Student: The target is methylated-DNA--[protein]-cysteine S-methyltransferase: MTDFQQLCYQTLKARVPAGKVITYAGLAQLINHPKAHRAVGSAMNKNPFAPEVPCHRVVKSNGELGGFAQDIKIKIKRLQKEGVQVINNKIVDFKTKVVKTI

The starting nanobody is: EVQLVESGGGVVQPGGSLRLSCAASGFTLRIYPLYWYRQAAGIERELIAAISFEGETKYVDSVKGRFTISRDNSENTMYLQMNSLRAEDTGLYYCARKDGIVFDRTRESDMSSWGQGTLVTVSS

In silico complex, binder last:
Amino acid sequence: MTDFQQLCYQTLKARVPAGKVITYAGLAQLINHPKAHRAVGSAMNKNPFAPEVPCHRVVKSNGELGGFAQDIKIKIKRLQKEGVQVINNKIVDFKTKVVKTI
Amino acid sequence: EVQLVESGGGVVQPGGSLRLSCAASGFTLRIYPLYWYRQAAGIERELIAAISFEGETKYVDSVKGRFTISRDNSENTMYLQMNSLRAEDTGLYYCARKDGIVFDRTRESDMSSWGQGTLVTVSS
């Protein structure tokens, strides 16, 4: 477990409540590593604390869900349970649901 | 490459004081939950004090009011100030790190890294 991973998990839990999402780039910005969006993606894939660390709330900048197909089904289930609708692998009302990071 | 190194143990008379240090290397101490454990001879290690990454502290009843956990983030070091020491405080003292966000309900098996321990002996 690296400091970068730890910081991703703490910030994600603290700043992205149920019913909201964040982009990989948005989370990278919140942790003051604004160019590290791929490393954020790796940290989400390695997350051993799901669902308490809510990596299912991290999505692509266009509102599409990321990850492997099997993980996508789990992401959708968790997001819909939190009141975040997903249609055709995209967040419904993405602009309203995404946490602003600027 | 993650390391925790305890120091400051020694022999002290009952009623005396010691300050233990836990120097961290290979990681940033302030972003992890941190713990002090002690082990008396023939007994399992017991949790005695904890500090969250946000600075919240917790103590077991047997040390409350006598021990204070703290940290110095600029020195990357955690401390345990031990006052009013008793013979029952004799033991090997360890610092430990836990990964993730859960601070409460911590078990010994939840620790991701341990120090080697520093011996505290309280004897007349």

Where do they meet?

Tutor: Every structure here is modeled, so each effect on binding is a prediction, not a measurement. With both chains numbered sequentially, the target offers helical Asp3, Gln6, Leu7, Tyr9, Gln10 and Lys13, plus loop residues Met1, Thr2, Phe49, Glu52 and Val53. All three nanobody CDR loops reach this site. Each step modifies the current lead, initially the starting nanobody.

Student: What does p.Phe53Thr/p.Gly100Leu do? CDR2's Phe53 rests against target Gln10, and CDR3's Gly100 hydrogen-bonds through its backbone to target Gln6.

Tutor: It scores below the start, with no reliable pose. Leucine may crowd a close backbone approach, though either replacement could be responsible.

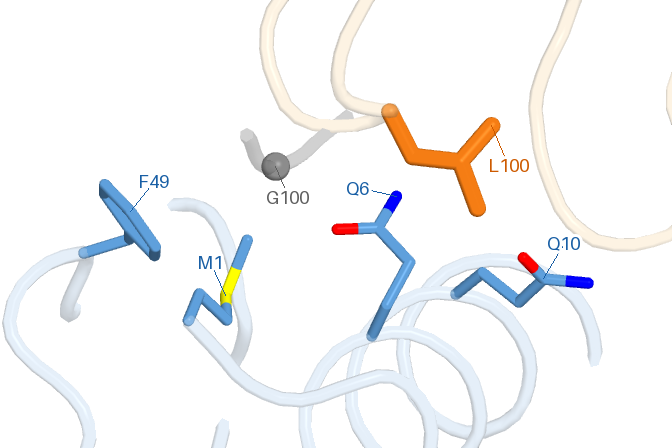
Replacement p.Gly100Leu near target Gln6 and Gln10, with the old residue gray, the new orange and the target blue. Each close-up shows one of several predicted models, with close polar atoms joined by dashes; the text follows the consensus of the predictions, so the two can differ.

Student: And p.Tyr32His/p.Asp99Ile? CDR1's Tyr32 hydrogen-bonds to target Asp3's side chain and backbone and touches Gln6; CDR3's Asp99 meets target Met1.

Tutor: That underperforms badly in silico. Its placement is uncertain, but histidine may be too short to reproduce tyrosine's bonds.

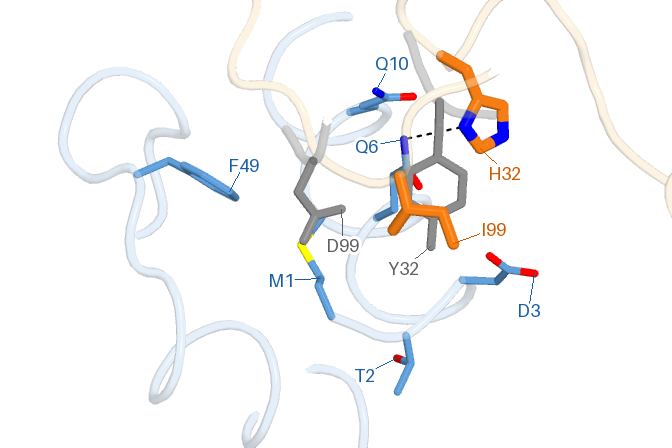
Replacements p.Tyr32His/p.Asp99Ile near target Met1, Asp3 and Gln6.

Student: What about p.Tyr32Asp alone, at that same Asp3 contact?

Tutor: It is predicted to destabilize the complex greatly, and no dependable pose emerges. Aspartate removes the ring and probably repels the target's negatively charged Asp3.

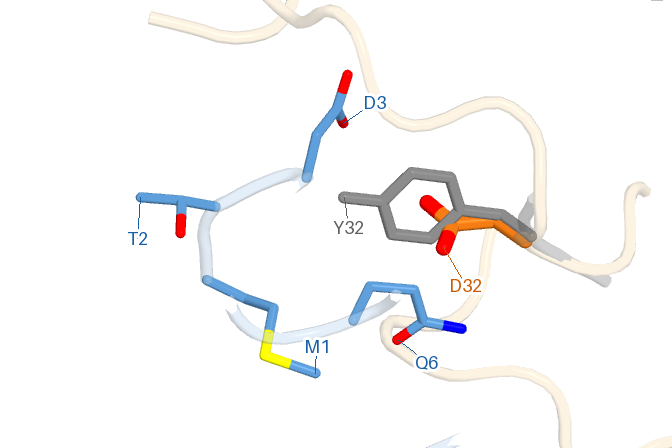
Replacement p.Tyr32Asp, overlaid on the earlier pose, near target Asp3.

Student: How about p.Gly100Val/p.Ile101Asn? Beside glycine's bond to target Gln6, Ile101 lies against target Gln10, Lys13 and Val53.

Tutor: It scores far below the start, without a clear pose. Branched valine may restrict the loop, while polar asparagine may suit the nonpolar contact poorly.

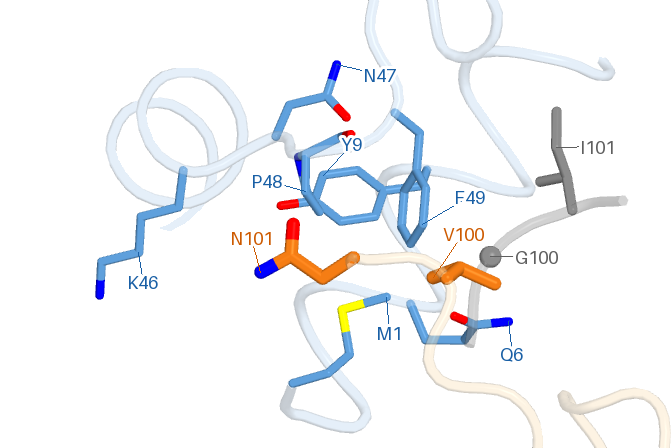
Replacements p.Gly100Val/p.Ile101Asn on the earlier pose, near target Gln6, Tyr9 and Phe49.

Student: And p.Ile31Asn/p.Phe53Leu? CDR1's Ile31 touches target Asp3 and Gln6, its backbone bonding to Gln6 and Gln10, which Phe53 also contacts.

Tutor: The pair underperforms heavily in silico. Its contacts are unresolved; reduced nonpolar surface against the helix is a plausible cause.

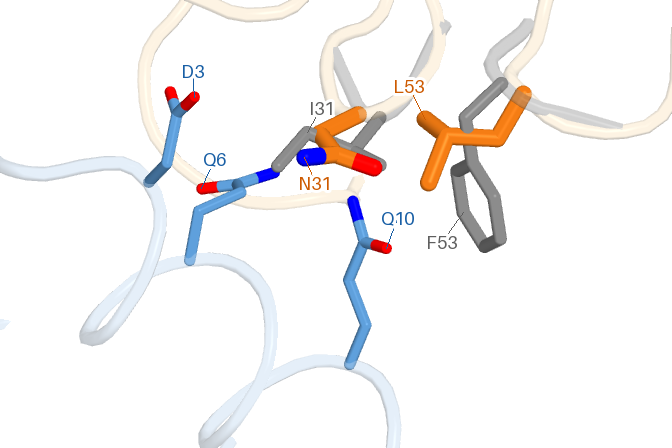
Replacements p.Ile31Asn/p.Phe53Leu on the earlier pose, near target Gln6 and Gln10.

Student: What of p.Ile31Arg/p.Gly100Gln, changing both residues whose backbones bond to target Gln6?

Tutor: It scores far below the start and cannot be placed reliably. Long polar side chains may fit poorly so near the helix.

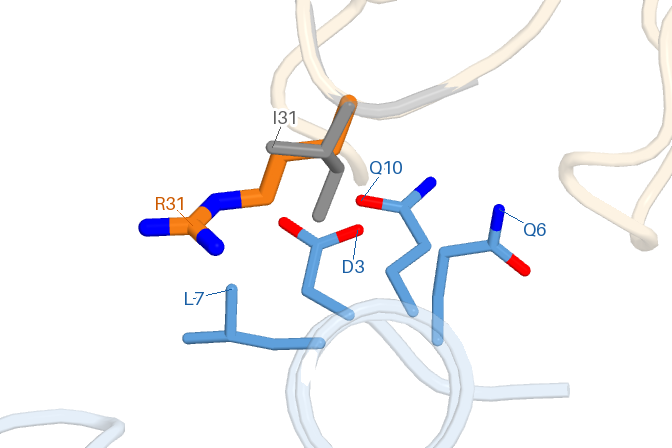
Replacement p.Ile31Arg on the earlier pose, near target Asp3 and Leu7.

Student: Consider p.Phe27His/p.Tyr32Leu. CDR1's Phe27 only grazes target Asp3, Tyr32's hydrogen-bond partner.

Tutor: Strong destabilization is predicted, with no settled pose. Leucine's side chain cannot hydrogen-bond, which may explain part of the loss.

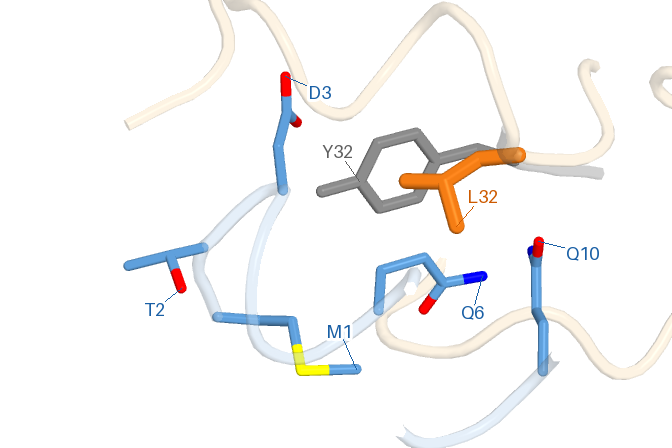
Replacement p.Tyr32Leu on the earlier pose, near target Asp3 and Gln6.

Student: And p.Ile31Val/p.Asp99Thr, where the originals touch the target's helix and Met1, respectively?

Tutor: This underperforms in silico. The geometry is uncertain, but valine, one carbon smaller, may cover the helix less fully.

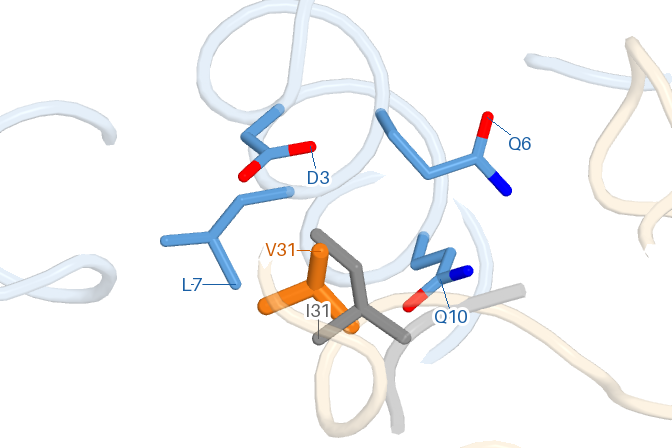
Replacement p.Ile31Val near target Asp3, Gln6 and Leu7.

Student: What does p.Ile31Tyr/p.Tyr32Asn do to these neighbors over target Asp3 and Gln6?

Tutor: It scores far below the start and lacks a convincing pose. A tyrosine at 31 apparently cannot stand in for the original arrangement.

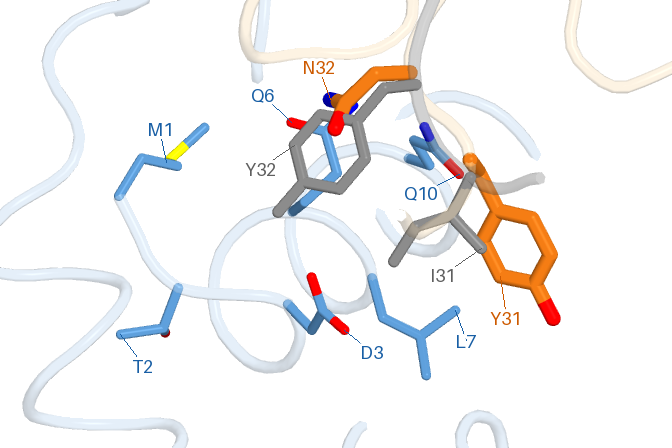
Replacements p.Ile31Tyr/p.Tyr32Asn on the earlier pose, near target Asp3 and Gln6.

Student: How about p.Glu54Leu/p.Asp99Ile? CDR2's Glu54 has no lasting target contact, while Asp99 touches target Met1.

Tutor: It is predicted to destabilize the complex. With no trustworthy pose, contacts cannot explain why exchanging these acids for hydrophobic residues hurts.

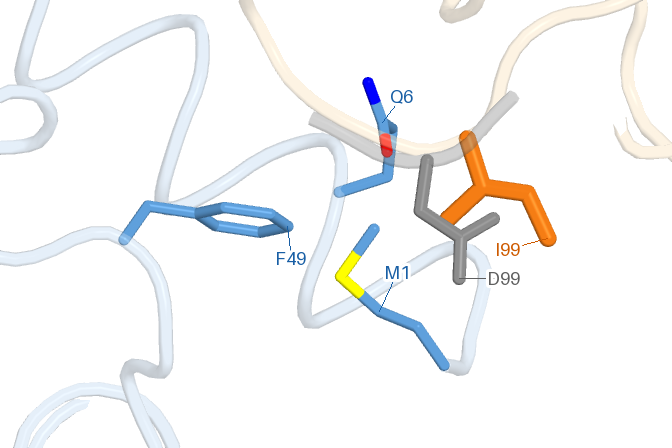
Replacement p.Asp99Ile near target Met1 and Phe49.

Student: And p.Ile31Phe/p.Tyr32Phe, again over target Asp3 and Gln6?

Tutor: It underperforms sharply in silico, so the start remains the current lead. The pose is unresolved; either added bulk at 31 or the missing hydroxyl at 32 could be responsible.

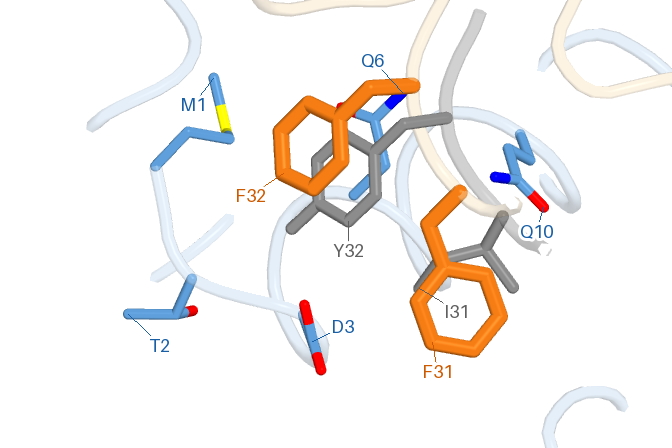
Replacements p.Ile31Phe/p.Tyr32Phe near target Asp3, Gln6 and Gln10.

Student: What about p.Pro33Phe/p.Val102Ser? CDR1's Pro33 brushes target Gln6, and CDR3's Val102 has no consistent contact.

Tutor: It scores far above the start and becomes the current lead. Phe33 makes no persistent contact and Ser102 skims target Glu52, but nanobody Arg105 gains a salt bridge to Glu52. The benefit may come indirectly through loop shape, and neither replacement can be credited alone.

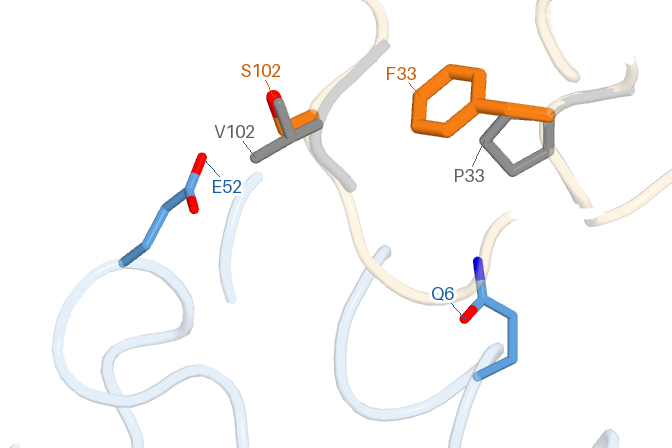
Replacements p.Pro33Phe/p.Val102Ser with target Gln6 and Glu52.

Student: From there, what does p.Tyr32Arg/p.Ser102Met do? Tyr32 bonds to target Asp3 and touches Gln6; Ser102 skims target Glu52.

Tutor: It scores far below the current lead. Arg32 forms a salt bridge with target Asp3, bonds to Met1's backbone and still touches Gln6, while Met102 grazes target Lys13. These contacts do not explain the loss, and an attractive charge pair guarantees nothing.

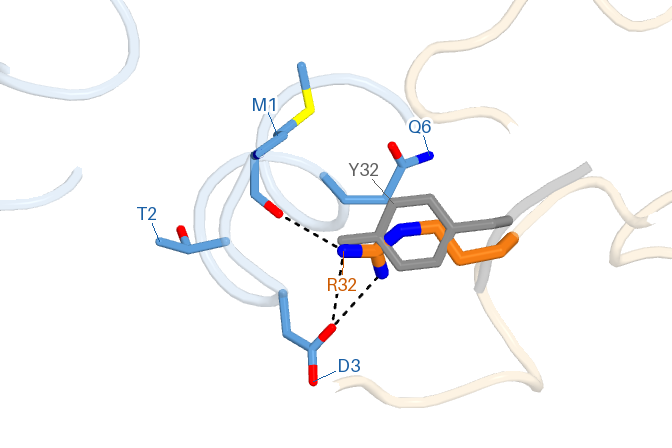
Replacement p.Tyr32Arg near target Met1, Asp3 and Gln6.

Student: And p.Tyr32Arg/p.Asp99Pro, at the contacts with target Asp3, Gln6 and Met1?

Tutor: Severe destabilization is predicted, without a reliable pose. Arginine may fit worse than tyrosine, and proline may distort CDR3.

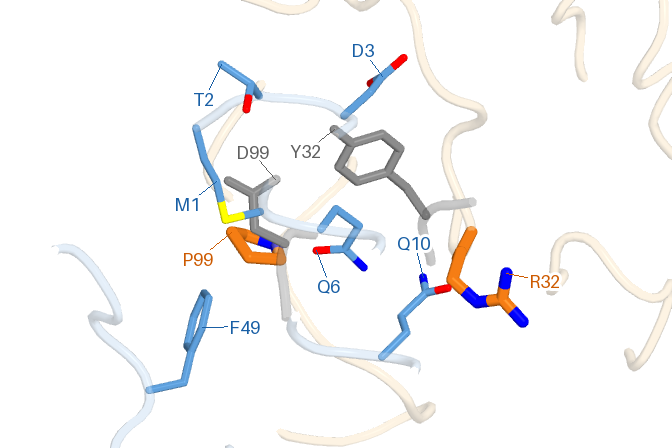
Replacements p.Tyr32Arg/p.Asp99Pro on the earlier pose, near target Met1 and Asp3.

Student: How about p.Ile101Val? Ile101 now lies against target Gln10, Lys13, Glu52 and Val53.

Tutor: It outperforms the current lead in silico and is carried forward. Val101 keeps those partners and adds target Tyr9, although nanobody Arg105 loses its salt bridge. The smaller branched side chain probably seats more snugly, and that bridge appears dispensable.

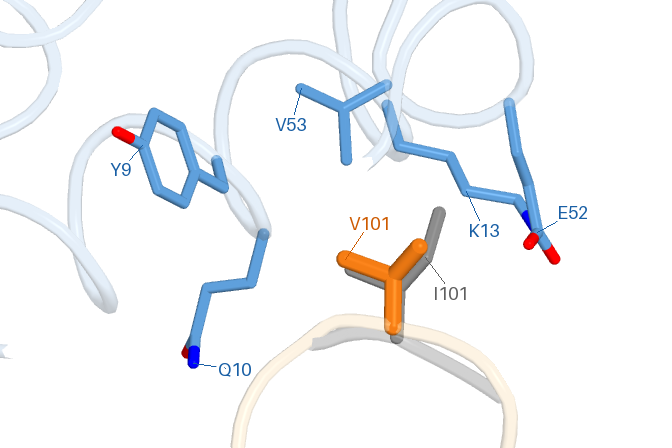
Replacement p.Ile101Val among target Tyr9, Gln10, Lys13, Glu52 and Val53.

Student: What of p.Arg97Val/p.Ser102Asn? These CDR3 residues lightly touch target Met1 and Glu52, respectively.

Tutor: The step underperforms greatly in silico. Both light contacts persist, leaving the drop unexplained; perhaps one of the original residues supports the loop's shape.

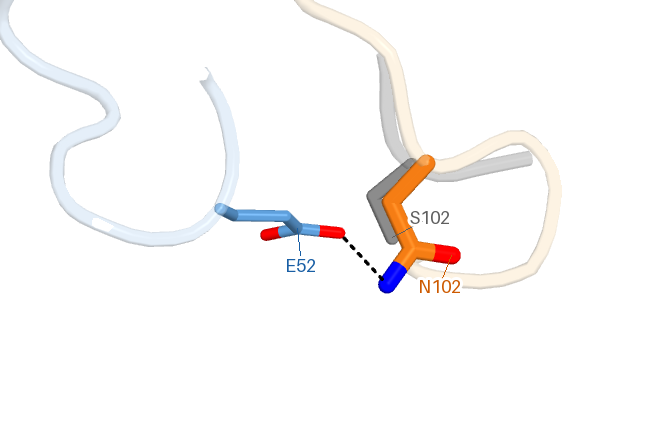
Replacement p.Ser102Asn beside target Glu52.

Student: And p.Asp99Thr/p.Arg107Ser? Asp99 meets target Met1, while CDR3's Arg107 has no regular target partner.

Tutor: It scores below the current lead. Thr99 still meets Met1 and Ser107 gains no partner, so the contacts offer no explanation.

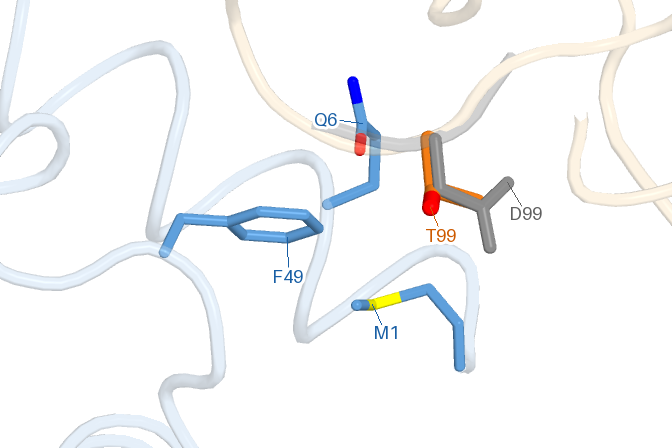
Replacement p.Asp99Thr near target Met1, Gln6 and Phe49.

Student: What about p.Asp99Ala alone, at that Met1 contact?

Tutor: It is predicted to destabilize the complex. Alanine also touches target Met1, suggesting that aspartate's charge or shape contributes something beyond this contact.

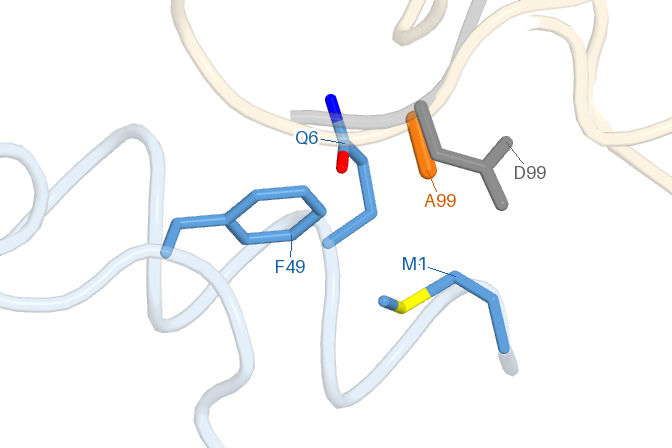
Replacement p.Asp99Ala near target Met1, Gln6 and Phe49.

Student: And p.Phe53Tyr/p.Glu108Val? Phe53 rests against target Gln10; CDR3's Glu108 makes no sustained contact.

Tutor: This is predicted to stabilize the complex and becomes the current lead. Tyr53 stays against Gln10, Val108 has no steady partner, and nanobody Val101 gains a backbone hydrogen bond to target Lys13. Keeping the ring probably preserves packing, but either replacement could supply the gain.

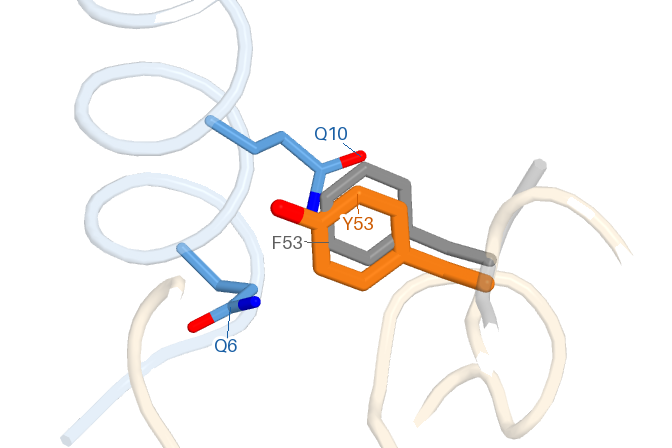
Replacement p.Phe53Tyr near target Gln6 and Gln10.

Student: Which design ranks highest overall?

Tutor: The one carrying p.Pro33Phe/p.Phe53Tyr/p.Ile101Val/p.Val102Ser/p.Glu108Val, which scores far above the start and has a confidently modeled interface: EVQLVESGGGVVQPGGSLRLSCAASGFTLRIYFLYWYRQAAGIERELIAAISYEGETKYVDSVKGRFTISRDNSENTMYLQMNSLRAEDTGLYYCARKDGVSFDRTRVSDMSSWGQGTLVTVSS

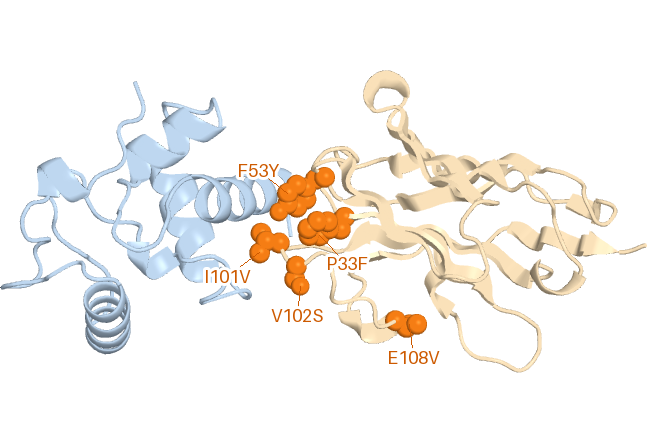
The final complex, with the target pale blue, the nanobody pale orange and side chains differing from the start as orange spheres.

Student: What does this target want from a binder?

Tutor: The predictions favor neutral hydrogen-bond donors, nanobody Thr28 and Tyr32, facing target Asp3. They favor Ile31 against the helix and a small Gly100, both bonding through their backbones to target Gln6, and an aromatic ring at 53 against target Gln10, although positions 31, 53 and 100 change only in paired replacements. Single replacements support aspartate over alanine at 99, and compact, nonpolar valine over isoleucine at 101, against target Tyr9, Lys13 and Val53. Nanobody Phe33 with Ser102, and Tyr53 with Val108, are favored as pairs.

The predictions argue against replacing Tyr32, even with a positive charge, enlarging Gly100, or giving up Ile31 or Asp99.